# Nanobody edits against a ferrichrome ABC transporter ATP-binding protein

The starting design is a 120-residue nanobody that sits on a largely helical face of the ferrichrome ABC transporter ATP-binding protein from Synergistales. All structures and binding effects described here are computed, and none has been measured.

Target sequence: MKLYAFSGLSAGYGGKTVIDGISGGIERGRITALIGPNGGGKSTLLRTLGGLGRYGGSLSFGSREVKDIPRRDFGRMVGFLPQSTSVRAAFSVYEVISLGRLPFHGALEPMRRQDDAIVLESAELAGVEHLLFRTVTELSGGERQRVLFAMTLAQRPGTFLLDEPTSALDPNHSRRIFELLRELAAEGRSVVAAVHDLNSAISYCDDFIALKDGKIRACGPVGLLDGDILRGLYGINFRRYRSEDGKIAWHPE

Starting design: QLQLVESGGGLVQPGGSLRLSCEASGFISRYVTDAWYRQAPGKQRELVAFITSGGLTNYADSVKGRFTISRDNAKNTVYLQMNSLRPEDTAIYYCAKWDVLSPEGGFDYWGKGTPVTVSS

In silico complex, binder last:
Amino acid sequence: MKLYAFSGLSAGYGGKTVIDGISGGIERGRITALIGPNGGGKSTLLRTLGGLGRYGGSLSFGSREVKDIPRRDFGRMVGFLPQSTSVRAAFSVYEVISLGRLPFHGALEPMRRQDDAIVLESAELAGVEHLLFRTVTELSGGERQRVLFAMTLAQRPGTFLLDEPTSALDPNHSRRIFELLRELAAEGRSVVAAVHDLNSAISYCDDFIALKDGKIRACGPVGLLDGDILRGLYGINFRRYRSEDGKIAWHPE
Amino acid sequence: QLQLVESGGGLVQPGGSLRLSCEASGFISRYVTDAWYRQAPGKQRELVAFITSGGLTNYADSVKGRFTISRDNAKNTVYLQMNSLRPEDTAIYYCAKWDVLSPEGGFDYWGKGTPVTVSS
Repeated sequence: MKLYAFSGLSAGYGGKTVIDGISGGIERGRITALIGPNGGGKSTLLRTLGGLGRYGGSLSFGSREVKDIPRRDFGRMVGFLPQSTSVRAAFSVYEVISLGRLPFHGALEPMRRQDDAIVLESAELAGVEHLLFRTVTELSGGERQRVLFAMTLAQRPGTFLLDEPTSALDPNHSRRIFELLRELAAEGRSVVAAVHDLNSAISYCDDFIALKDGKIRACGPVGLLDGDILRGLYGINFRRYRSEDGKIAWHPE
Repeated sequence: QLQLVESGGGLVQPGGSLRLSCEASGFISRYVTDAWYRQAPGKQRELVAFITSGGLTNYADSVKGRFTISRDNAKNTVYLQMNSLRPEDTAIYYCAKWDVLSPEGGFDYWGKGTPVTVSS
């Protein structure tokens, strides 16, 4: 069951091509990691999958070409968390998370008490329930990132597109987010995440797409990652380590 | 399938107390909001109280200070302690569960209801 399929997909911004004629697919109900060096196209691919910006070639979501899906409809199905955001309005954390419920209301409809439950549960899932009455401009980068993740959770999308969702987080919060993503996938939701930490991708994701210079260099189940692929991506050798229980990790030599 | 069974309803005088219980059987996601709703004759079903998976509670204005929702995870049971009952609290009370992680946007699972009558 394919979530996305693309052929000859090209995309970029500012007149510059960043994704250069890639073909492949993304499976439904799984966590797919986008890996590879910075500048290789991960953020551009995520934005393109989310219907943000123009693209060449073909790109389908389910059975529909992405550019033909009305923006409002796509926004109900897909939640997008960008890598870095600045929130300048003096909204409380509660109010920001509540924005995730807007696609489900008419413009003049008040929030329902059921939306309050979704907002509160989303805050708890993201670990920001203790911040609910704080103003978002007062938060650390890591706290703000978790608030924006909670807003995405409150949208309740079938598909999450996450650009480095744990980059500002300590190891404990990073683990909690990845464990939540695994539970979301186990419940039938789909996740595509740009993941900087290779060993997190191996530990928590099902599949990978390796991007370098706007091209897919390798893809498949995370178990296919090996030293040759990693050397091709990063230009350095990686050493494989095995724990006593057989878990595999990779580290630069 | 998940089944919810309410108990503890009945006839009570104004000012009295009741404790409703909702016992769940079957598989439950660990990310579930538990809720109590009520429906008085001729009225729409209304949300009375909820408790999130992390324990945050919320109450309808009409019951704040009088009703308390709580949960015993070891027994898979949710409670509604109702104090200082008034005739307008007369309704059928339903427990419900919202599975927050479900791809269908949170299935509503409902009990069959337990009647509460407040009258002299």

Numbering is sequential along each chain and follows no antibody scheme. The binder's CDR2 lies along the target helix that carries Asp116 to Glu124, while framework residue Leu47 rests against target Arg113. CDR1 meets target Leu125 and Glu183. CDR3 reaches from target Ala117 across to Glu187 and forms backbone hydrogen bonds with two arginines in target loops, Arg156 and Arg189.

Each mutant is compared with the working design, the best one so far.

## V100M

Predicted affinity is lower with methionine at position 100. In CDR3, Val100 lies against target Glu121 and Leu125, and its backbone bonds to Arg156. The mutant cannot be placed reliably on the target, so its contacts are unknown. A longer, more flexible side chain may fit poorly in this version of the loop.

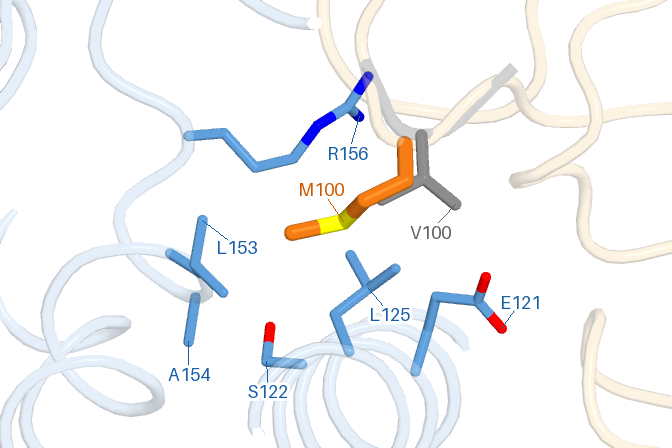
V100M near target Glu121, Leu125 and Arg156, with the old side chain gray, the new one orange and target residues blue. In every panel, a dashed line is a polar contact in that particular model; some don't hold up in repeat predictions, and the text doesn't count them.

## F50D, L101F and G105N

Together these edits lower predicted affinity. Phe50 in CDR2 covers target Asp116, Ala117 and Leu120. In CDR3, Leu101 leans on target Glu183 and Glu187, and Gly105 grazes Arg156. No dependable binding geometry emerges for the mutant. Aspartate at 50 would remove hydrophobic surface and put a negative charge beside target Asp116, but the loss cannot be assigned to one edit.

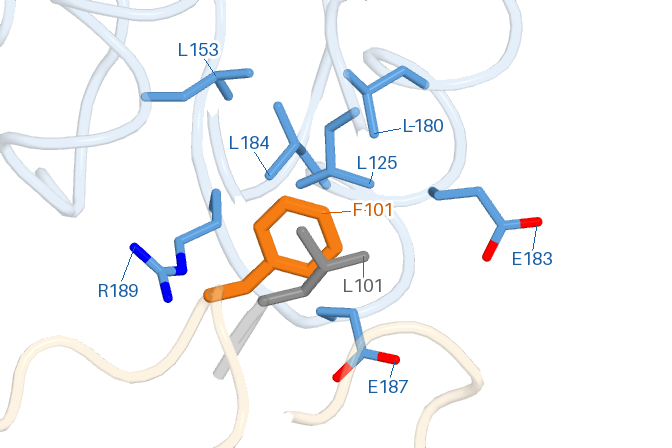
The L101F edit of this mutant, with target Glu183, Leu184, Glu187 and Arg189.

## S102L, G105E and G106N

This CDR3 triple mutant has lower predicted affinity. Ser102 bonds through its backbone to target Arg189, and both glycines only brush Arg156. Where the replacements sit is uncertain. Glycine permits backbone angles that other residues resist, so losing two could distort the loop, though the three edits are not separated here.

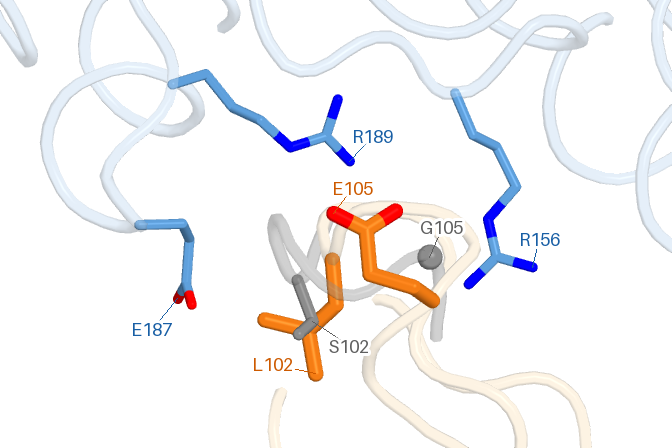
S102L and G105E beside target Arg156, Glu187 and Arg189.

## Y31N

Asparagine at 31 gives lower predicted affinity. Tyr31 in CDR1 does two jobs, lying against target Leu125 and Glu183 while also hydrogen bonding to that glutamate. The mutant yields no trustworthy complex. Asparagine can form hydrogen bonds, but probably lacks the reach and ring surface to do both jobs.

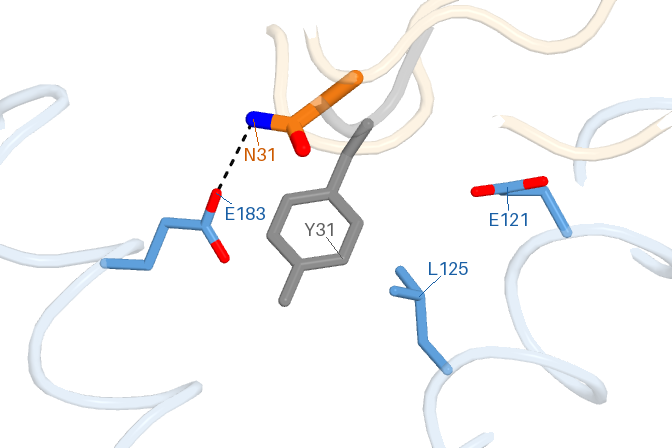
Y31N with target Glu121, Leu125 and Glu183.

## R30I

Predicted affinity falls with R30I. Arg30 in CDR1 forms a salt bridge with target Glu183, which an uncharged isoleucine cannot do. The mutant's placement is unresolved, but losing a positive charge against this acidic surface is a plausible cause.

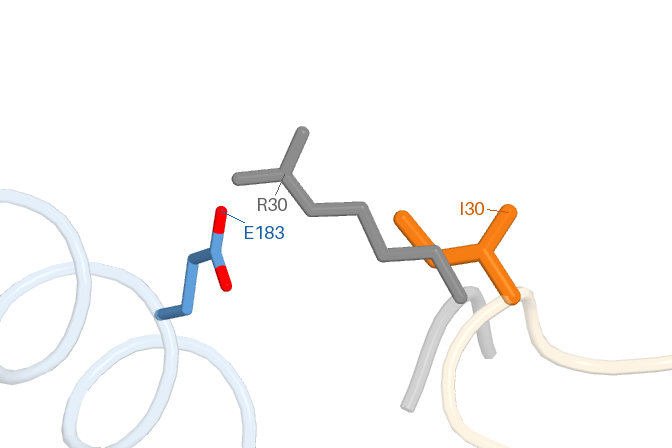
R30I next to target Glu183.

## L101F

On its own, L101F lowers predicted affinity. Leu101 fits against target Glu183 and Glu187 while its backbone bonds to Arg189. The model settles on no clear arrangement with phenylalanine. Both side chains are hydrophobic, so size or shape is the likelier problem. This edit may also account for some of the loss seen alongside F50D and G105N.

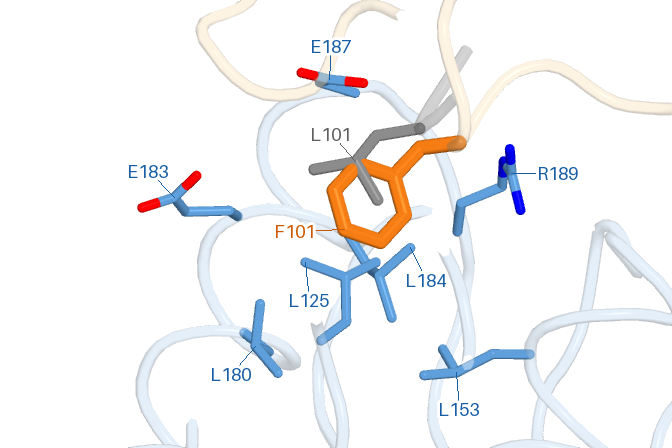
L101F among target Leu180, Glu183, Leu184 and Glu187.

## F50L

The F50L mutant comes out lower in predicted affinity, leaving the starting sequence as the working design. Phe50 spreads its ring over target Asp116, Ala117 and Leu120, whereas the leucine's contacts cannot be read with confidence. Hydrophobic character alone seems insufficient here, and a broad, flat ring may cover the helix better.

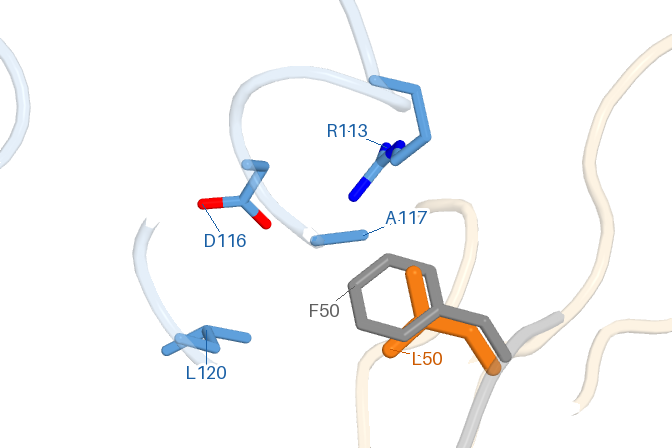
F50L facing target Arg113, Asp116, Ala117 and Leu120.

## V32Y

Predicted affinity is higher with V32Y, and the edit enters the working design. Valine and tyrosine at this CDR1 position both make only glancing contact with target Glu121, so local contacts do not explain the gain. The new interactions are in CDR3, where Pro103 meets target Arg189 and Glu104 forms a backbone-to-backbone hydrogen bond with target Arg156. The tyrosine may act indirectly by influencing how that loop sits.

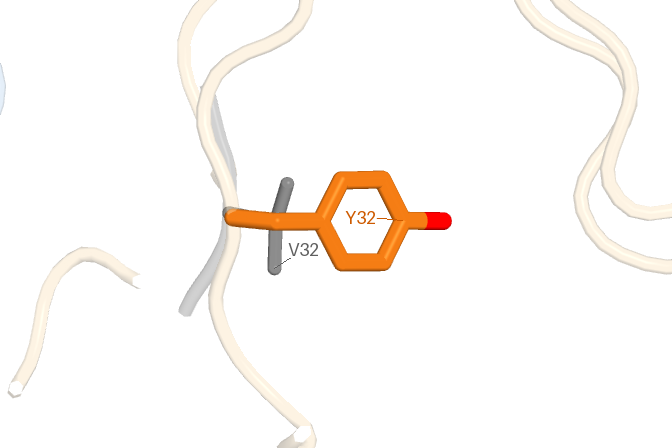
V32Y, with no target residue close enough to be drawn.

## S102L

Predicted affinity is essentially unchanged by S102L, so serine stays. Both residues hydrogen bond to target Arg156 and Arg189 through the backbone. That probably explains why a small polar side chain can give way to a larger hydrophobic one with so little effect.

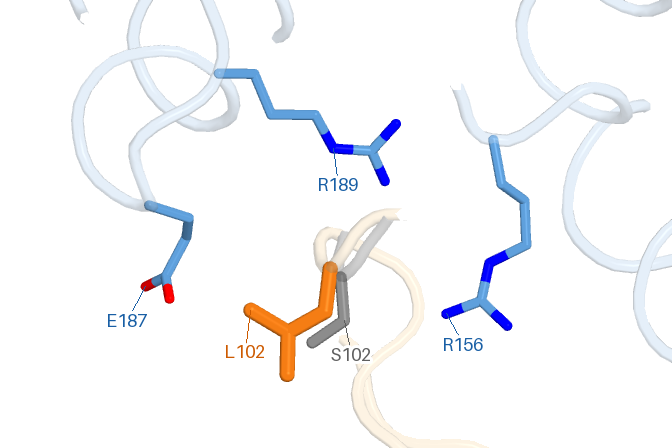
S102L near target Arg156, Glu187 and Arg189.

## V100M on the Tyr32 background

Here V100M makes predicted affinity far lower. Val100 rests on target Glu121 in the working design, while the methionine mutant has no well-defined position on the target. Tyr32 evidently does not help the loop accommodate the longer side chain.

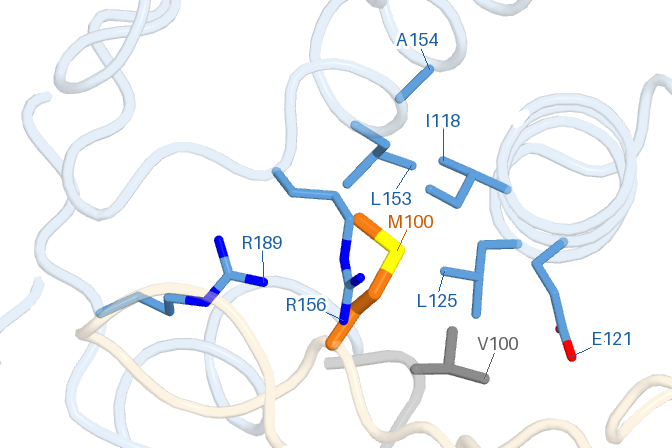
V100M laid onto the earlier design's pose, with target Ile118, Glu121, Leu125 and Arg156.

## N58R

Arginine at 58 brings a large drop in predicted affinity. Asn58 in CDR2 hydrogen bonds to target Arg113. The mutant cannot be positioned with confidence, but the edit would put a long, positive side chain beside another arginine. Repulsion, crowding or both could be responsible.

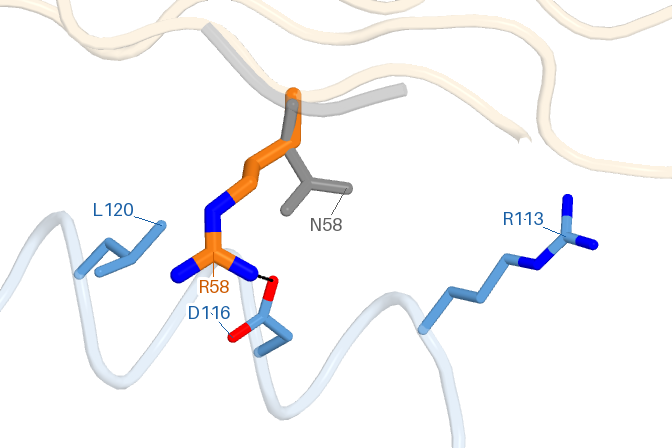
N58R with target Arg113, Asp116 and Leu120.

## L56I

L56I raises predicted affinity and is carried forward. In the working design, Leu56 of CDR2 contacts only target Glu124, whereas isoleucine touches both Glu124 and Leu120. The two side chains are the same size, but isoleucine branches closer to the backbone, which may present its hydrophobic surface better to the target leucine.

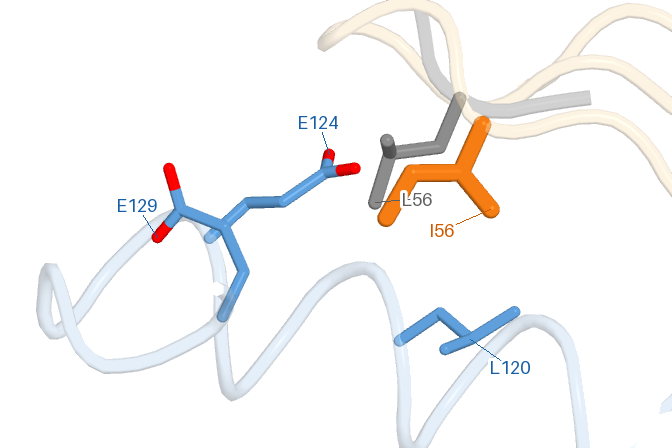
L56I beside target Leu120, Glu124 and Glu129.

## V100M on the Tyr32, Ile56 background

Predicted affinity is again far lower with V100M. Valine contacts target Glu121 and Leu125, and methionine leaves no reliable complex to inspect. The CDR2 edit has not made this substitution tolerable, and the working design keeps Val100.

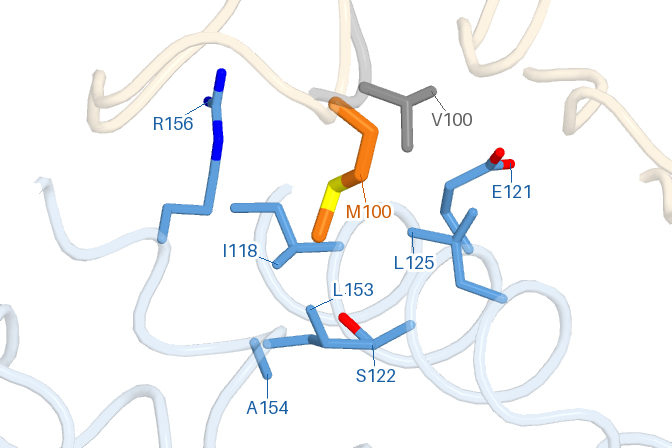
V100M among target Ile118, Glu121, Leu125 and Leu153.

## S102A

With alanine at 102, predicted affinity is higher, and this mutant becomes the working design. The backbone bonds to target Arg156 and Arg189 are present before and after, so the contacts leave the gain unexplained. The serine hydroxyl appears dispensable, as S102L also suggests.

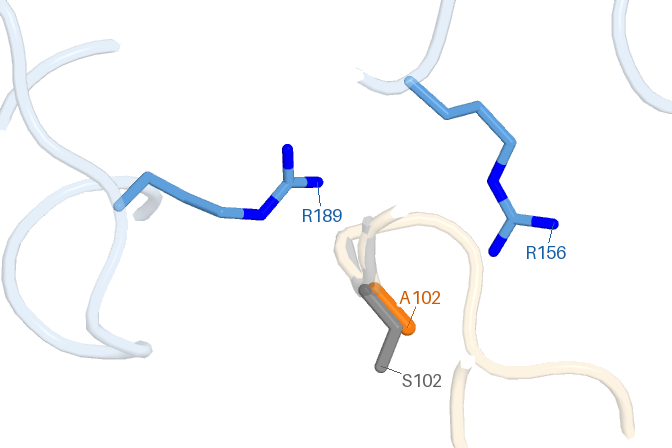
S102A with target Arg156 and Arg189.

## S29N, V100M and A102L

This combination has lower predicted affinity and is set aside. Ser29 in CDR1 has no steady target contact, and asparagine only skims Glu187. Met100 keeps valine's contacts with target Glu121 and Leu125 and adds Ile118 and Arg156. Leu102 retains the backbone bond to target Arg156 but loses the one to Arg189.

Elsewhere, binder Tyr31 gains target Leu180, and binder Glu104 forms a salt bridge with Arg156. Binder Asp99 no longer sits near the like charge of Glu187, while binder Thr52 loses contact with Leu120. Much of this looks favorable, a reminder that added contacts need not raise predicted affinity. The lost interactions may matter more, but no single edit can be blamed.

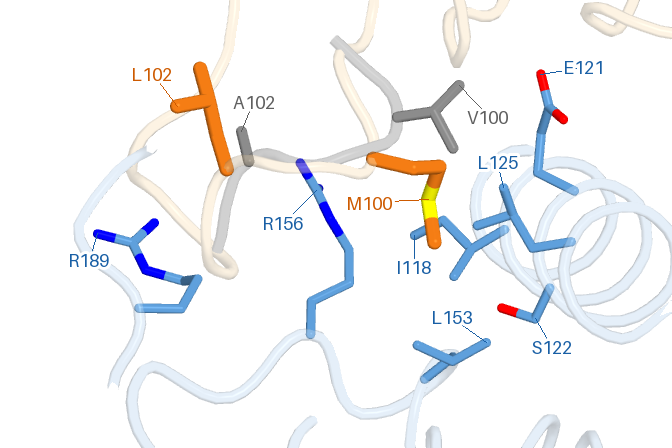
V100M and A102L with target Ile118, Glu121, Leu125, Arg156 and Arg189.

## W98L, V100M and A102L

Predicted affinity is higher with these three CDR3 edits, and all are kept. Trp98 lies on target Gln114 and Ala117, whereas the smaller leucine meets Ile118. Met100 extends valine's contacts with target Glu121 and Leu125 to Ile118 and Arg156, and its backbone bonds to Arg189. Leu102 preserves alanine's backbone bonds to both arginines.

Binder Thr33 now rests against and hydrogen bonds to target Glu121, and binder Leu47 reaches Gln114. The binder's Ile56 loses contact with Glu124, and its Asp99 is clear of Glu187.

Removing the bulky tryptophan may let the loop settle so that methionine fits. This remains an inference, since W98L is never tested alone and the preceding mutant also differs at position 29.

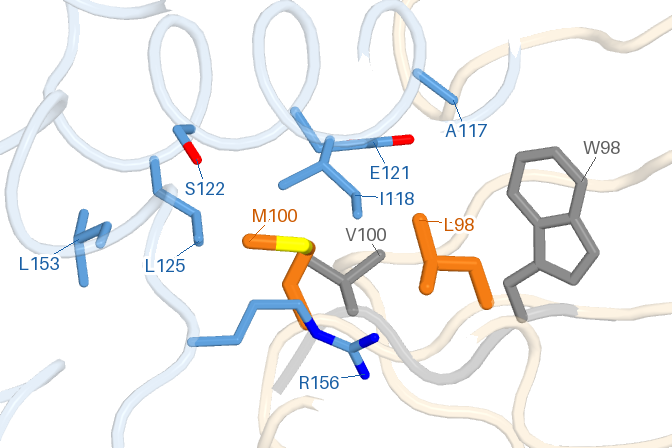
V100M and W98L near target Ala117, Ile118, Glu121 and Leu125.

## The final design

This last mutant is the best overall, with predicted affinity far higher than the start and a confidently modelled interface. Relative to the start it carries V32Y, L56I, W98L, V100M and S102L, the last by way of alanine.

Final design: QLQLVESGGGLVQPGGSLRLSCEASGFISRYYTDAWYRQAPGKQRELVAFITSGGITNYADSVKGRFTISRDNAKNTVYLQMNSLRPEDTAIYYCAKLDMLLPEGGFDYWGKGTPVTVSS

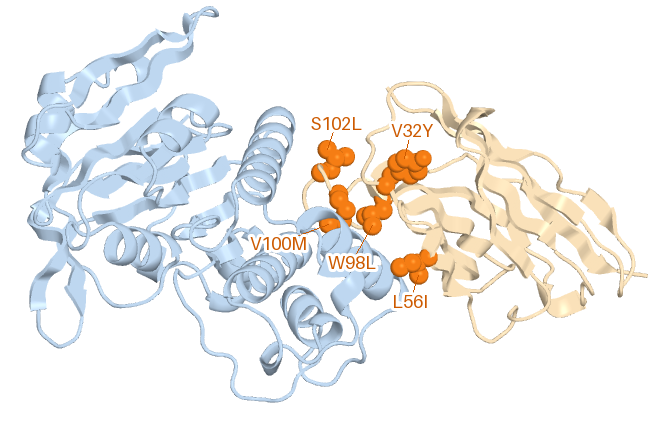
The final complex, with the target pale blue, the binder pale orange and side chains that differ from the start as orange spheres.

## What this target wants from a binder

Around target Glu183, the predictions favor a positive charge at binder position 30, a tyrosine at 31 that can both pack and hydrogen bond, and leucine at 101. From target Arg113 to Glu124, they favor an aromatic ring at binder position 50, isoleucine at 56 and a compact, neutral asparagine at 58. Binder Thr33, Thr52 and Ser53 supply hydrogen bonds to the glutamates there, though these positions are untested. Tyrosine is preferred at 32, apparently for indirect reasons.

Target Arg156 and Arg189 are held largely by the CDR3 backbone, which may be why position 102 accepts several side chains. In the final model, binder Glu104 and Asp108 add salt bridges to Arg156, and Glu104 also pairs with target Arg101. Hydrophobic Leu98 and Met100 cover target Ile118 and are favored as a set with Leu102.

The predictions argue against introducing Met100 alone, placing arginine opposite target Arg113, enlarging Leu101 to phenylalanine, removing the charge at 30 or giving up the rings at 31 and 50. They also lean toward keeping Gly105 and Gly106, though that evidence comes only from combined edits.